# Side-chain recognition between a minibinder and a DUF4279 protein

The target was a DUF4279 domain-containing protein from Hyphomicrobiales.

Target sequence: MAEVHETAASLRFHGDDLDPEEISRVLGAQPTRCRKKGGIWITPSGKEKIARTGSWNFAAKKEPPCDLDKQINRIFSDLSDDINAWKVIASRYRGNIFVGLFLSSLNEGLTLSPTTLSAIGSRGLVLGFDIYSGDGKE

Starting binder sequence: GLYEGLSPEMLKVFRTLAEETKKKAKKRGYEVDVFAKNGYLHIYIRNVNVKRKRKSIEEAEELHEEEQ

The predicted pose of the binder on its target:
């Protein structure tokens, strides 16, 4: 069985009253992207959308060999190590680690270590996946 | 799936994941098994007939966010 060809991880917070500057200050980094509820944003296909809720997104740096544990641990190492600060933010907003899985064959698998899972859970986050074809370049 | 050997903290992470992944898999024409073994999360994806093509990692992540 082949390992999942490519993974992309990001940290996300959502909430109607989300203040991106608060999250950036508390977690110690600027987001990759953020939105306030009601803000206008442009989809990749060029469509205008009105944000139905606020969001704060921090993507893992791209790593040529796909190593999901490394991607997630890199996100956390680039942000505050104060677990109490994480719990406060996660109590105000809905927080998750989002993972895009990009498949190139019929049967693929991946693993996450118990250390990574504990790091997600201790910060008050949940884990989400979505799966895409990895062979569609254009 | 089997979630044996997970701490309560890790179980909280797994439970939401398993339900959402199963729903998406059925809609998109593939099967997913999610289970724990020796504390590791295992995700096994089979019979892939994924209609959802990636144009880029950023585009795929944006598409997922549009659906939220």
């Amino acid at each position: 069985m082949a390992e999942v060809h490519e993974t992309a991880a990001s940290l996300r917070f959502h909430g109607d009253d989300l203040d991106p500057e608060e999250i950036s200050r508390v977690l110690g980094a600027q987001p990759t992207r953020c939105r306030k509820k009601g803000g206008i944003w442009i989809t990749p296909s060029g469509k205008e959308k009105i944000a139905r809720t606020g969001s704060w997104n921090f993507a893992a740096k791209k790593e040529p060999p796909c190593d999901l544990d490394k991607q997630i641990n890199r996100i956390f190492s680039d942000l505050s190590d104060d677990i109490n600060a994480w719990k406060v933010i996660a109590s105000r907003y809905r927080g998750n680690i989002f993972v895009g899985l990009f498949l190139s064959s019929l049967n693929e698998g991946l693993t996450l270590s118990p250390t990574t899972l504990s790091a997600i859970g201790s910060r008050g986050l949940v884990l989400g996946f979505d799966i895409y074809s990895g062979d569609g370049k254009e | 799936g089997l979630y044996e050997g997970l701490s309560p903290e890790m179980l909280k992470v797994f439970r939401t994941l398993a339900e959402e992944t199963k729903k998406k898999a059925k809609k998109r024409g593939y099967e997913v098994d999610v289970f724990a073994k020796n504390g590791y999360l295992h995700i096994y994806i089979r019979n892939v007939n994924v209609k959802r093509k990636r144009k880029s990692i950023e585009e795929a992540e944006e598409l997922h966010e549009e659906e939220q």

Every structure and binding effect described here was predicted by computation rather than measured.

## The paired strand and the loop beyond it

The first candidate carried L41A in the binder's second strand. L41 had paired its backbone with target L112 and rested its side chain against target L112 and L117. Computed binding stayed about level, and the starting design remained the running best. Alanine kept the backbone hydrogen bond and the L117 contact, which suggested that leucine's extra bulk was dispensable.

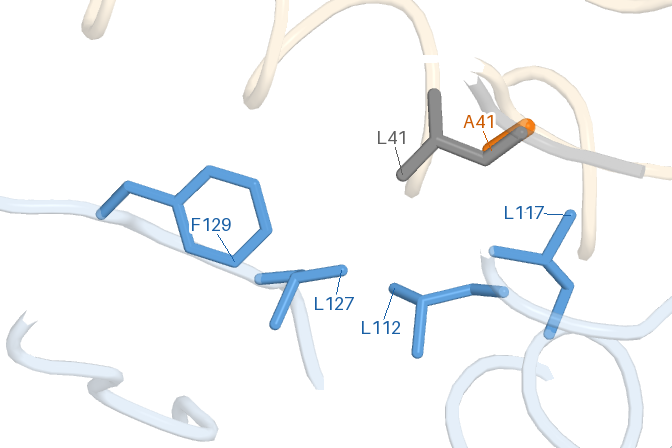
L41A beside target L112, L117, L127 and F129, with the old side chain in gray, the new one in orange and target residues in blue. Dashes in these pictures mark polar contacts in a single prediction; the text counts only contacts that most of the models share.

The next candidate combined L41A with N47Q at the end of the same strand, where N47 had made a backbone hydrogen bond with target L106. Computed binding went up, and both replacements entered the running best. Q47 kept that bond, lay against L106 and hydrogen-bonded to the backbone of target S105, while binder Y30 gained bonds to target S133. Since L41A alone had been neutral, glutamine's longer reach was the likelier cause.

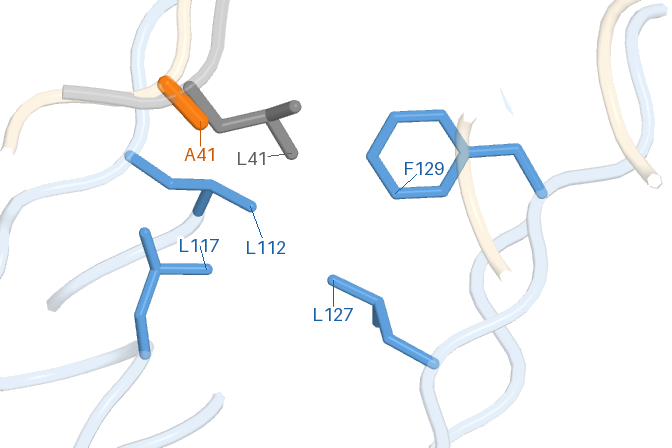
L41A, made together with N47Q, shown with target L112, L117, L127 and F129.

In the loop after the strand, R54V replaced an arginine that had touched target G134. This replacement was expected to enhance affinity greatly, and it was carried forward. V54 settled against target F102 and Y132 and formed a backbone hydrogen bond with target S133, which binder Q47 now also reached. Valine is hydrophobic and favors an extended backbone, so it probably suited both the aromatic surface and the added pairing.

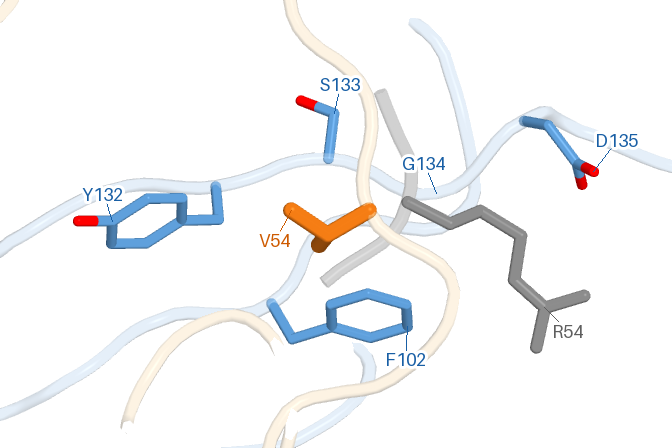
R54V among target F102, Y132, S133, G134 and D135.

Q47N then restored asparagine where glutamine had engaged target S105, L106 and S133. Computed binding went down, so Q47 stayed. The binder shifted on the target, and N47, although bonded through the backbone to target L106 and N107, lost the links to S105 and S133. The same amide on a shorter side chain apparently could not span the site.

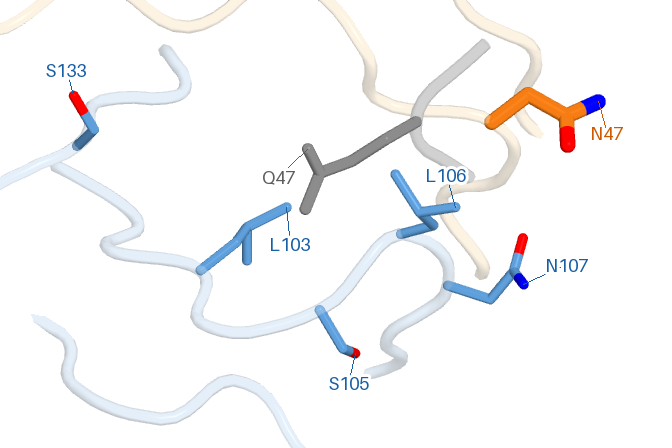
Q47N with target L103, S105, L106, N107 and S133.

## The second helix and the ends of the paired strand

E66R reversed a charge late in the binder's second helix. E66 had hydrogen-bonded to target T43 and S45 and, through its backbone, to target K49. The replacement was expected to reduce affinity and was set aside. Arginine retained only the K49 bond, probably because it could not stand in for a carboxylate that accepted hydrogen bonds from the target's hydroxyls and backbone.

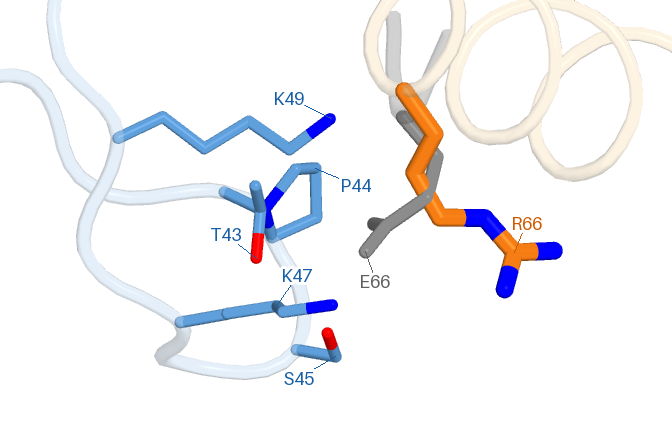
E66R near target T43, P44, S45, K47 and K49.

Earlier in that helix, I57F replaced an isoleucine nestled among target E6, T7, A8 and F102. Computed binding fell, and I57 was retained. Of those partners, phenylalanine touched only A8 in this model, and binder E58 and E61 lost their salt bridges to target K62. The larger, rigid ring may have disturbed the seating of the helix.

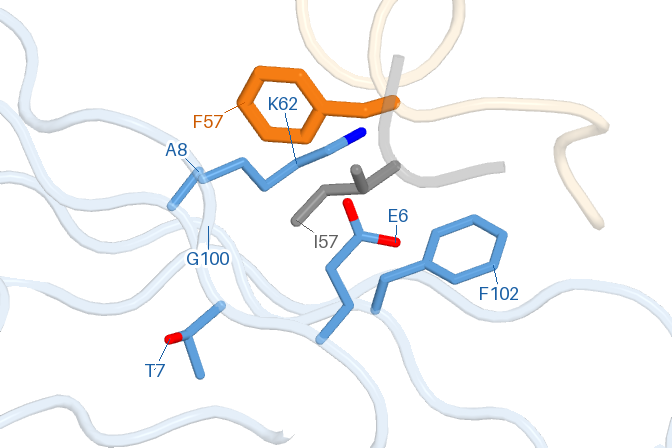
I57F with target E6, T7, A8, K62, G100 and F102.

Back on the strand, one candidate joined Y40F to Q47V. Y40 had leaned on target S113 and P114, while Q47 had bonded to target S105, L106 and S133. Computed binding dropped sharply, and neither replacement was kept. F40 preserved tyrosine's contacts, whereas V47 held only L106. The loss of glutamine's polar bonds was a plausible cause, although neither replacement was tested alone.

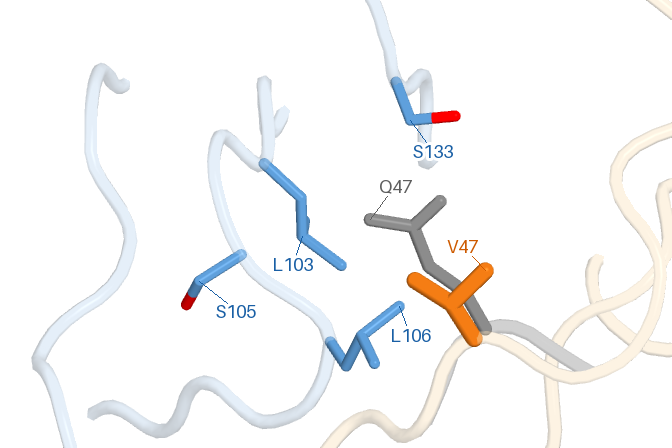
Q47V, made together with Y40F, beside target L103, S105, L106 and S133.

Another candidate paired I57F with H64S in the second helix. I57 had filled the patch around target A8 and F102, and H64 had touched target F98 and hydrogen-bonded to target R12 and D130. Together the replacements were expected to reduce affinity, leaving the running best unchanged. This time F57 kept isoleucine's partners and added target K62 and G100, but S64 scarcely reached the target. Serine may have been too short, though I57F had also been unfavorable alone, so the two effects could not be separated.

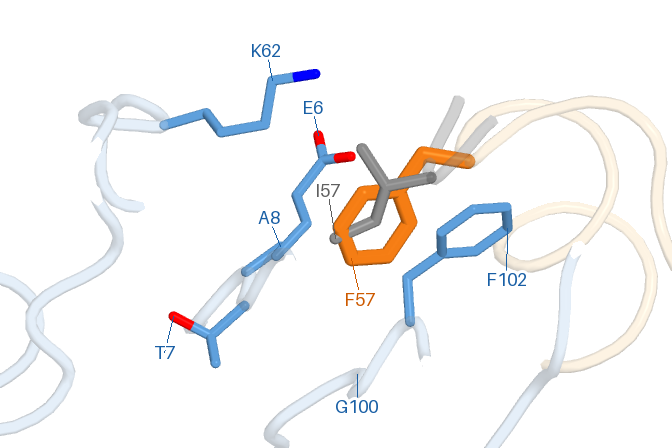
I57F, made together with H64S, among target E6, T7, A8, K62, G100 and F102.

## The first helix and its neighboring strand

E9D shortened a glutamate in the binder's first helix that had lain against target G121 and S122. Computed binding hardly moved, and E9 stayed. Aspartate touched only G121, so the S122 contact seemed to contribute little.

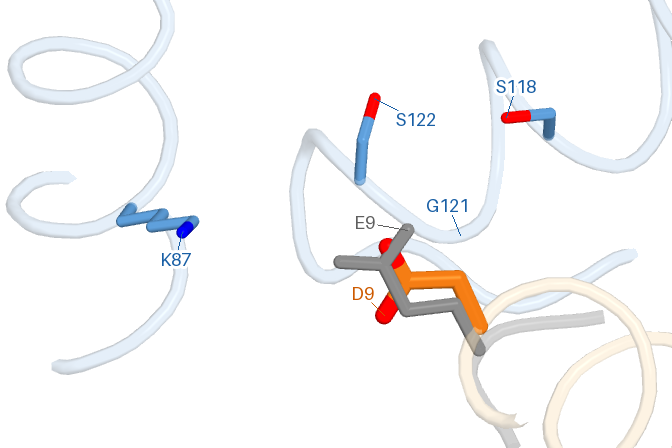
E9D near target K87, S118, G121 and S122.

A41L on the strand came with E66K on the second helix. A41 had paired with target L112 and touched L117, and E66 had bonded to target T43, S45 and K49. Computed binding went down, and the pair was dropped. Leucine regained its packing against L112, but lysine found no lasting partner. Because leucine and alanine had earlier been interchangeable, the loss of the carboxylate was the likelier explanation, in line with E66R.

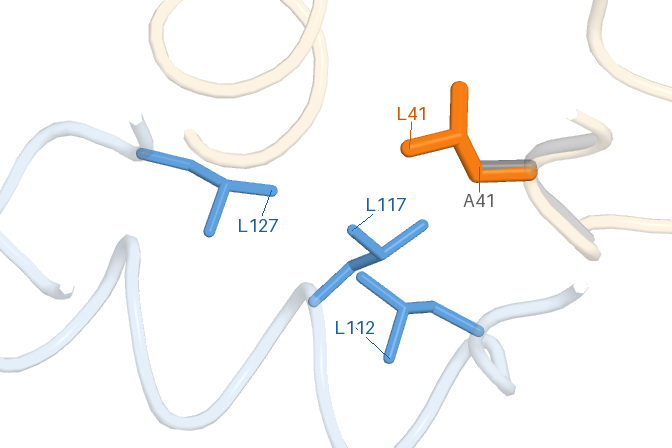
A41L, made together with E66K, beside target L112, L117 and L127.

A25G and Q47A trimmed the first helix and the strand together. A25 had only grazed target I131, whereas Q47 had linked target S105, L106 and S133. This candidate was expected to reduce affinity and was not adopted. G25 still grazed I131, and A47 held L106 but lost the other two partners. That loss echoed the earlier replacements of Q47, although glycine might also have loosened the helix.

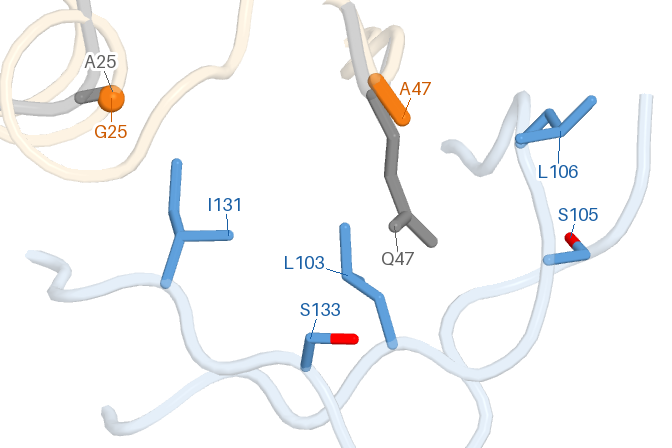
Q47A and A25G with target L103, S105, L106, I131 and S133.

At the end of the first helix, R28I replaced an arginine that had formed a salt bridge with target D130 and hydrogen bonds with target I131 and Y132. Predicted affinity was essentially unchanged, and the running best kept R28. Isoleucine merely brushed I131. Arginine's polar bonds may have brought little net benefit, as often happens when water competes for the same groups.

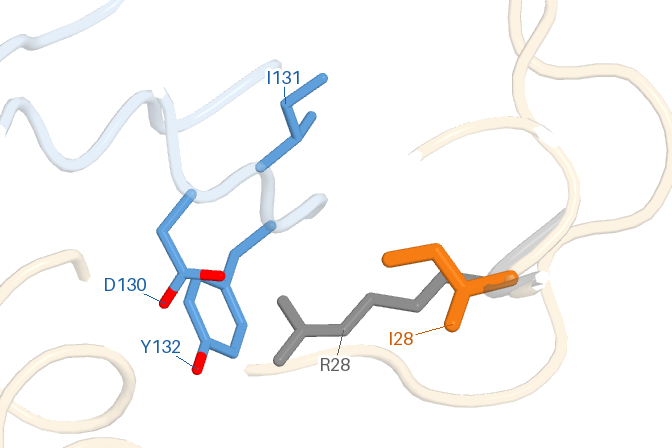
R28I beside target D130, I131 and Y132.

## The sheet and the connecting loop

R46P placed proline in the second strand, where arginine had made only glancing contact with target L106 and N107. Computed binding fell steeply, so R46 remained. P46 lay at the fringe of N107, and binder Y30 lost its bond to the backbone of target S133. Proline lacks an amide hydrogen and restricts backbone angles, so it probably distorted the strand between binder I45 and Q47, both of which paired with the target.

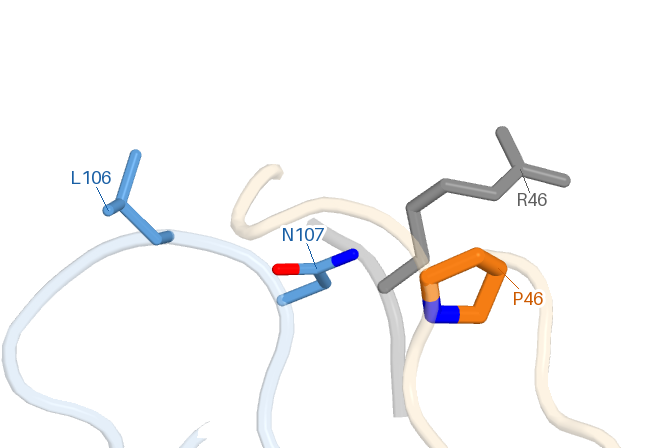
R46P next to target L106 and N107.

In the loop, K55V replaced a lysine that had only skimmed target F102. The replacement was expected to reduce affinity greatly and was discarded. Valine made no stable contact, and nearby binder residues lost packing: K53 against target S133, V54 against F102 and I57 against E6. Lysine's own contacts did not explain so large an effect, but a change in loop shape might have.

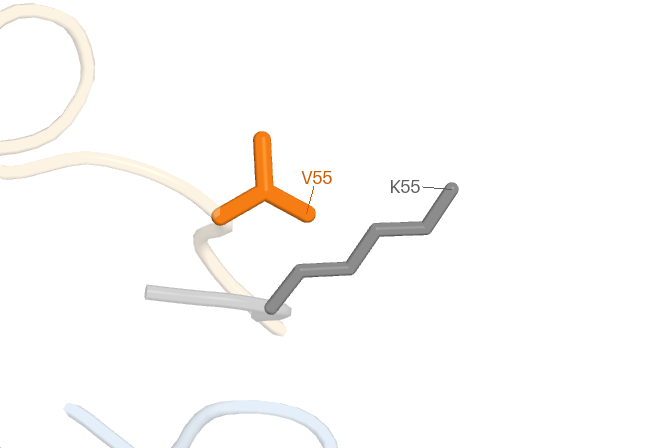
K55V in the binder's loop, with no target residue close enough to be drawn.

V34M altered a position in the first strand that had no persistent contact with the target. Computed binding rose, and this candidate became the running best. Methionine also stayed clear of the target, although binder V54 gained a backbone hydrogen bond with target D135. Local contacts offered no explanation, and the effect may have arisen from packing within the binder.

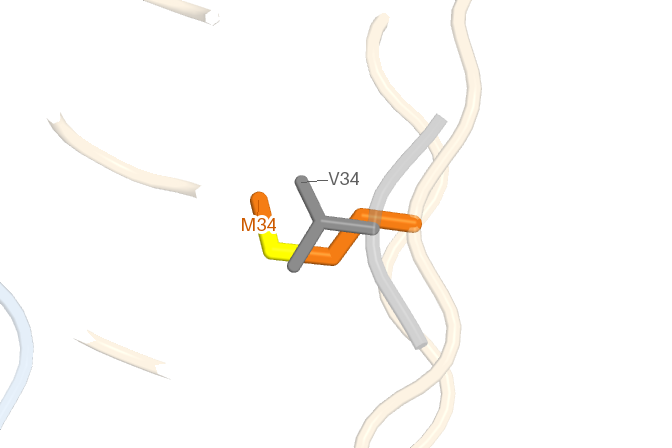
V34M in the binder's first strand, with no target residue near enough to be shown.

V54P replaced the loop valine that had rested on target F102 and Y132 and paired with the backbone of target S133 and D135. Computed binding declined, and valine was kept. Proline retained only the Y132 contact. Its ring and missing amide hydrogen probably prevented the backbone pairing that valine had allowed.

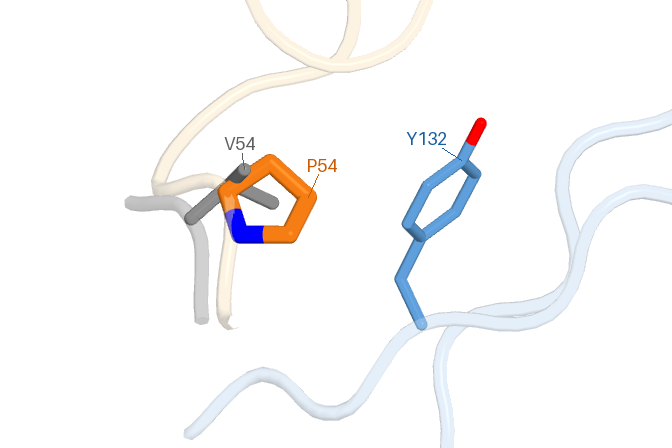
V54P beside target Y132, with the old binder laid onto the new pose.

## The interface as a whole

The best design overall carried V34M, L41A, N47Q and R54V, and its computed binding was far above that of the starting design.

Final binder sequence: GLYEGLSPEMLKVFRTLAEETKKKAKKRGYEVDMFAKNGYAHIYIRQVNVKRKVKSIEEAEELHEEEQ

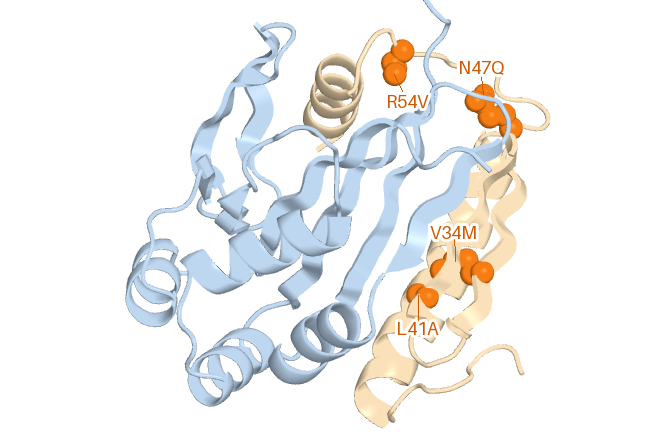
The whole final complex, with the target in pale blue, the binder in pale orange and the side chains that differ from the start as orange spheres.

The predictions favored a binder strand whose backbone at positions 41, 43, 45 and 47 paired with target L112, L110, E108 and L106. Hydrophobic binder residues M10, V13, L17, I43 and I45 covered the adjoining surface, although none was varied. Position 47 did best with the long, polar side chain of glutamine, and position 54 with a valine that met target F102 and Y132 while leaving its backbone free to pair.

In the binder's second helix, the predictions preferred isoleucine to phenylalanine at 57, a hydrogen-bond-accepting glutamate at 66 and, less certainly, histidine at 64. Binder M34 and K55 were favored despite little or no target contact, while positions 9, 28 and 41 tolerated the replacements tried. The changes to avoid, by these predictions, were proline at 46 or 54, valine at 55, a shorter side chain at 47 and a positive charge at 66.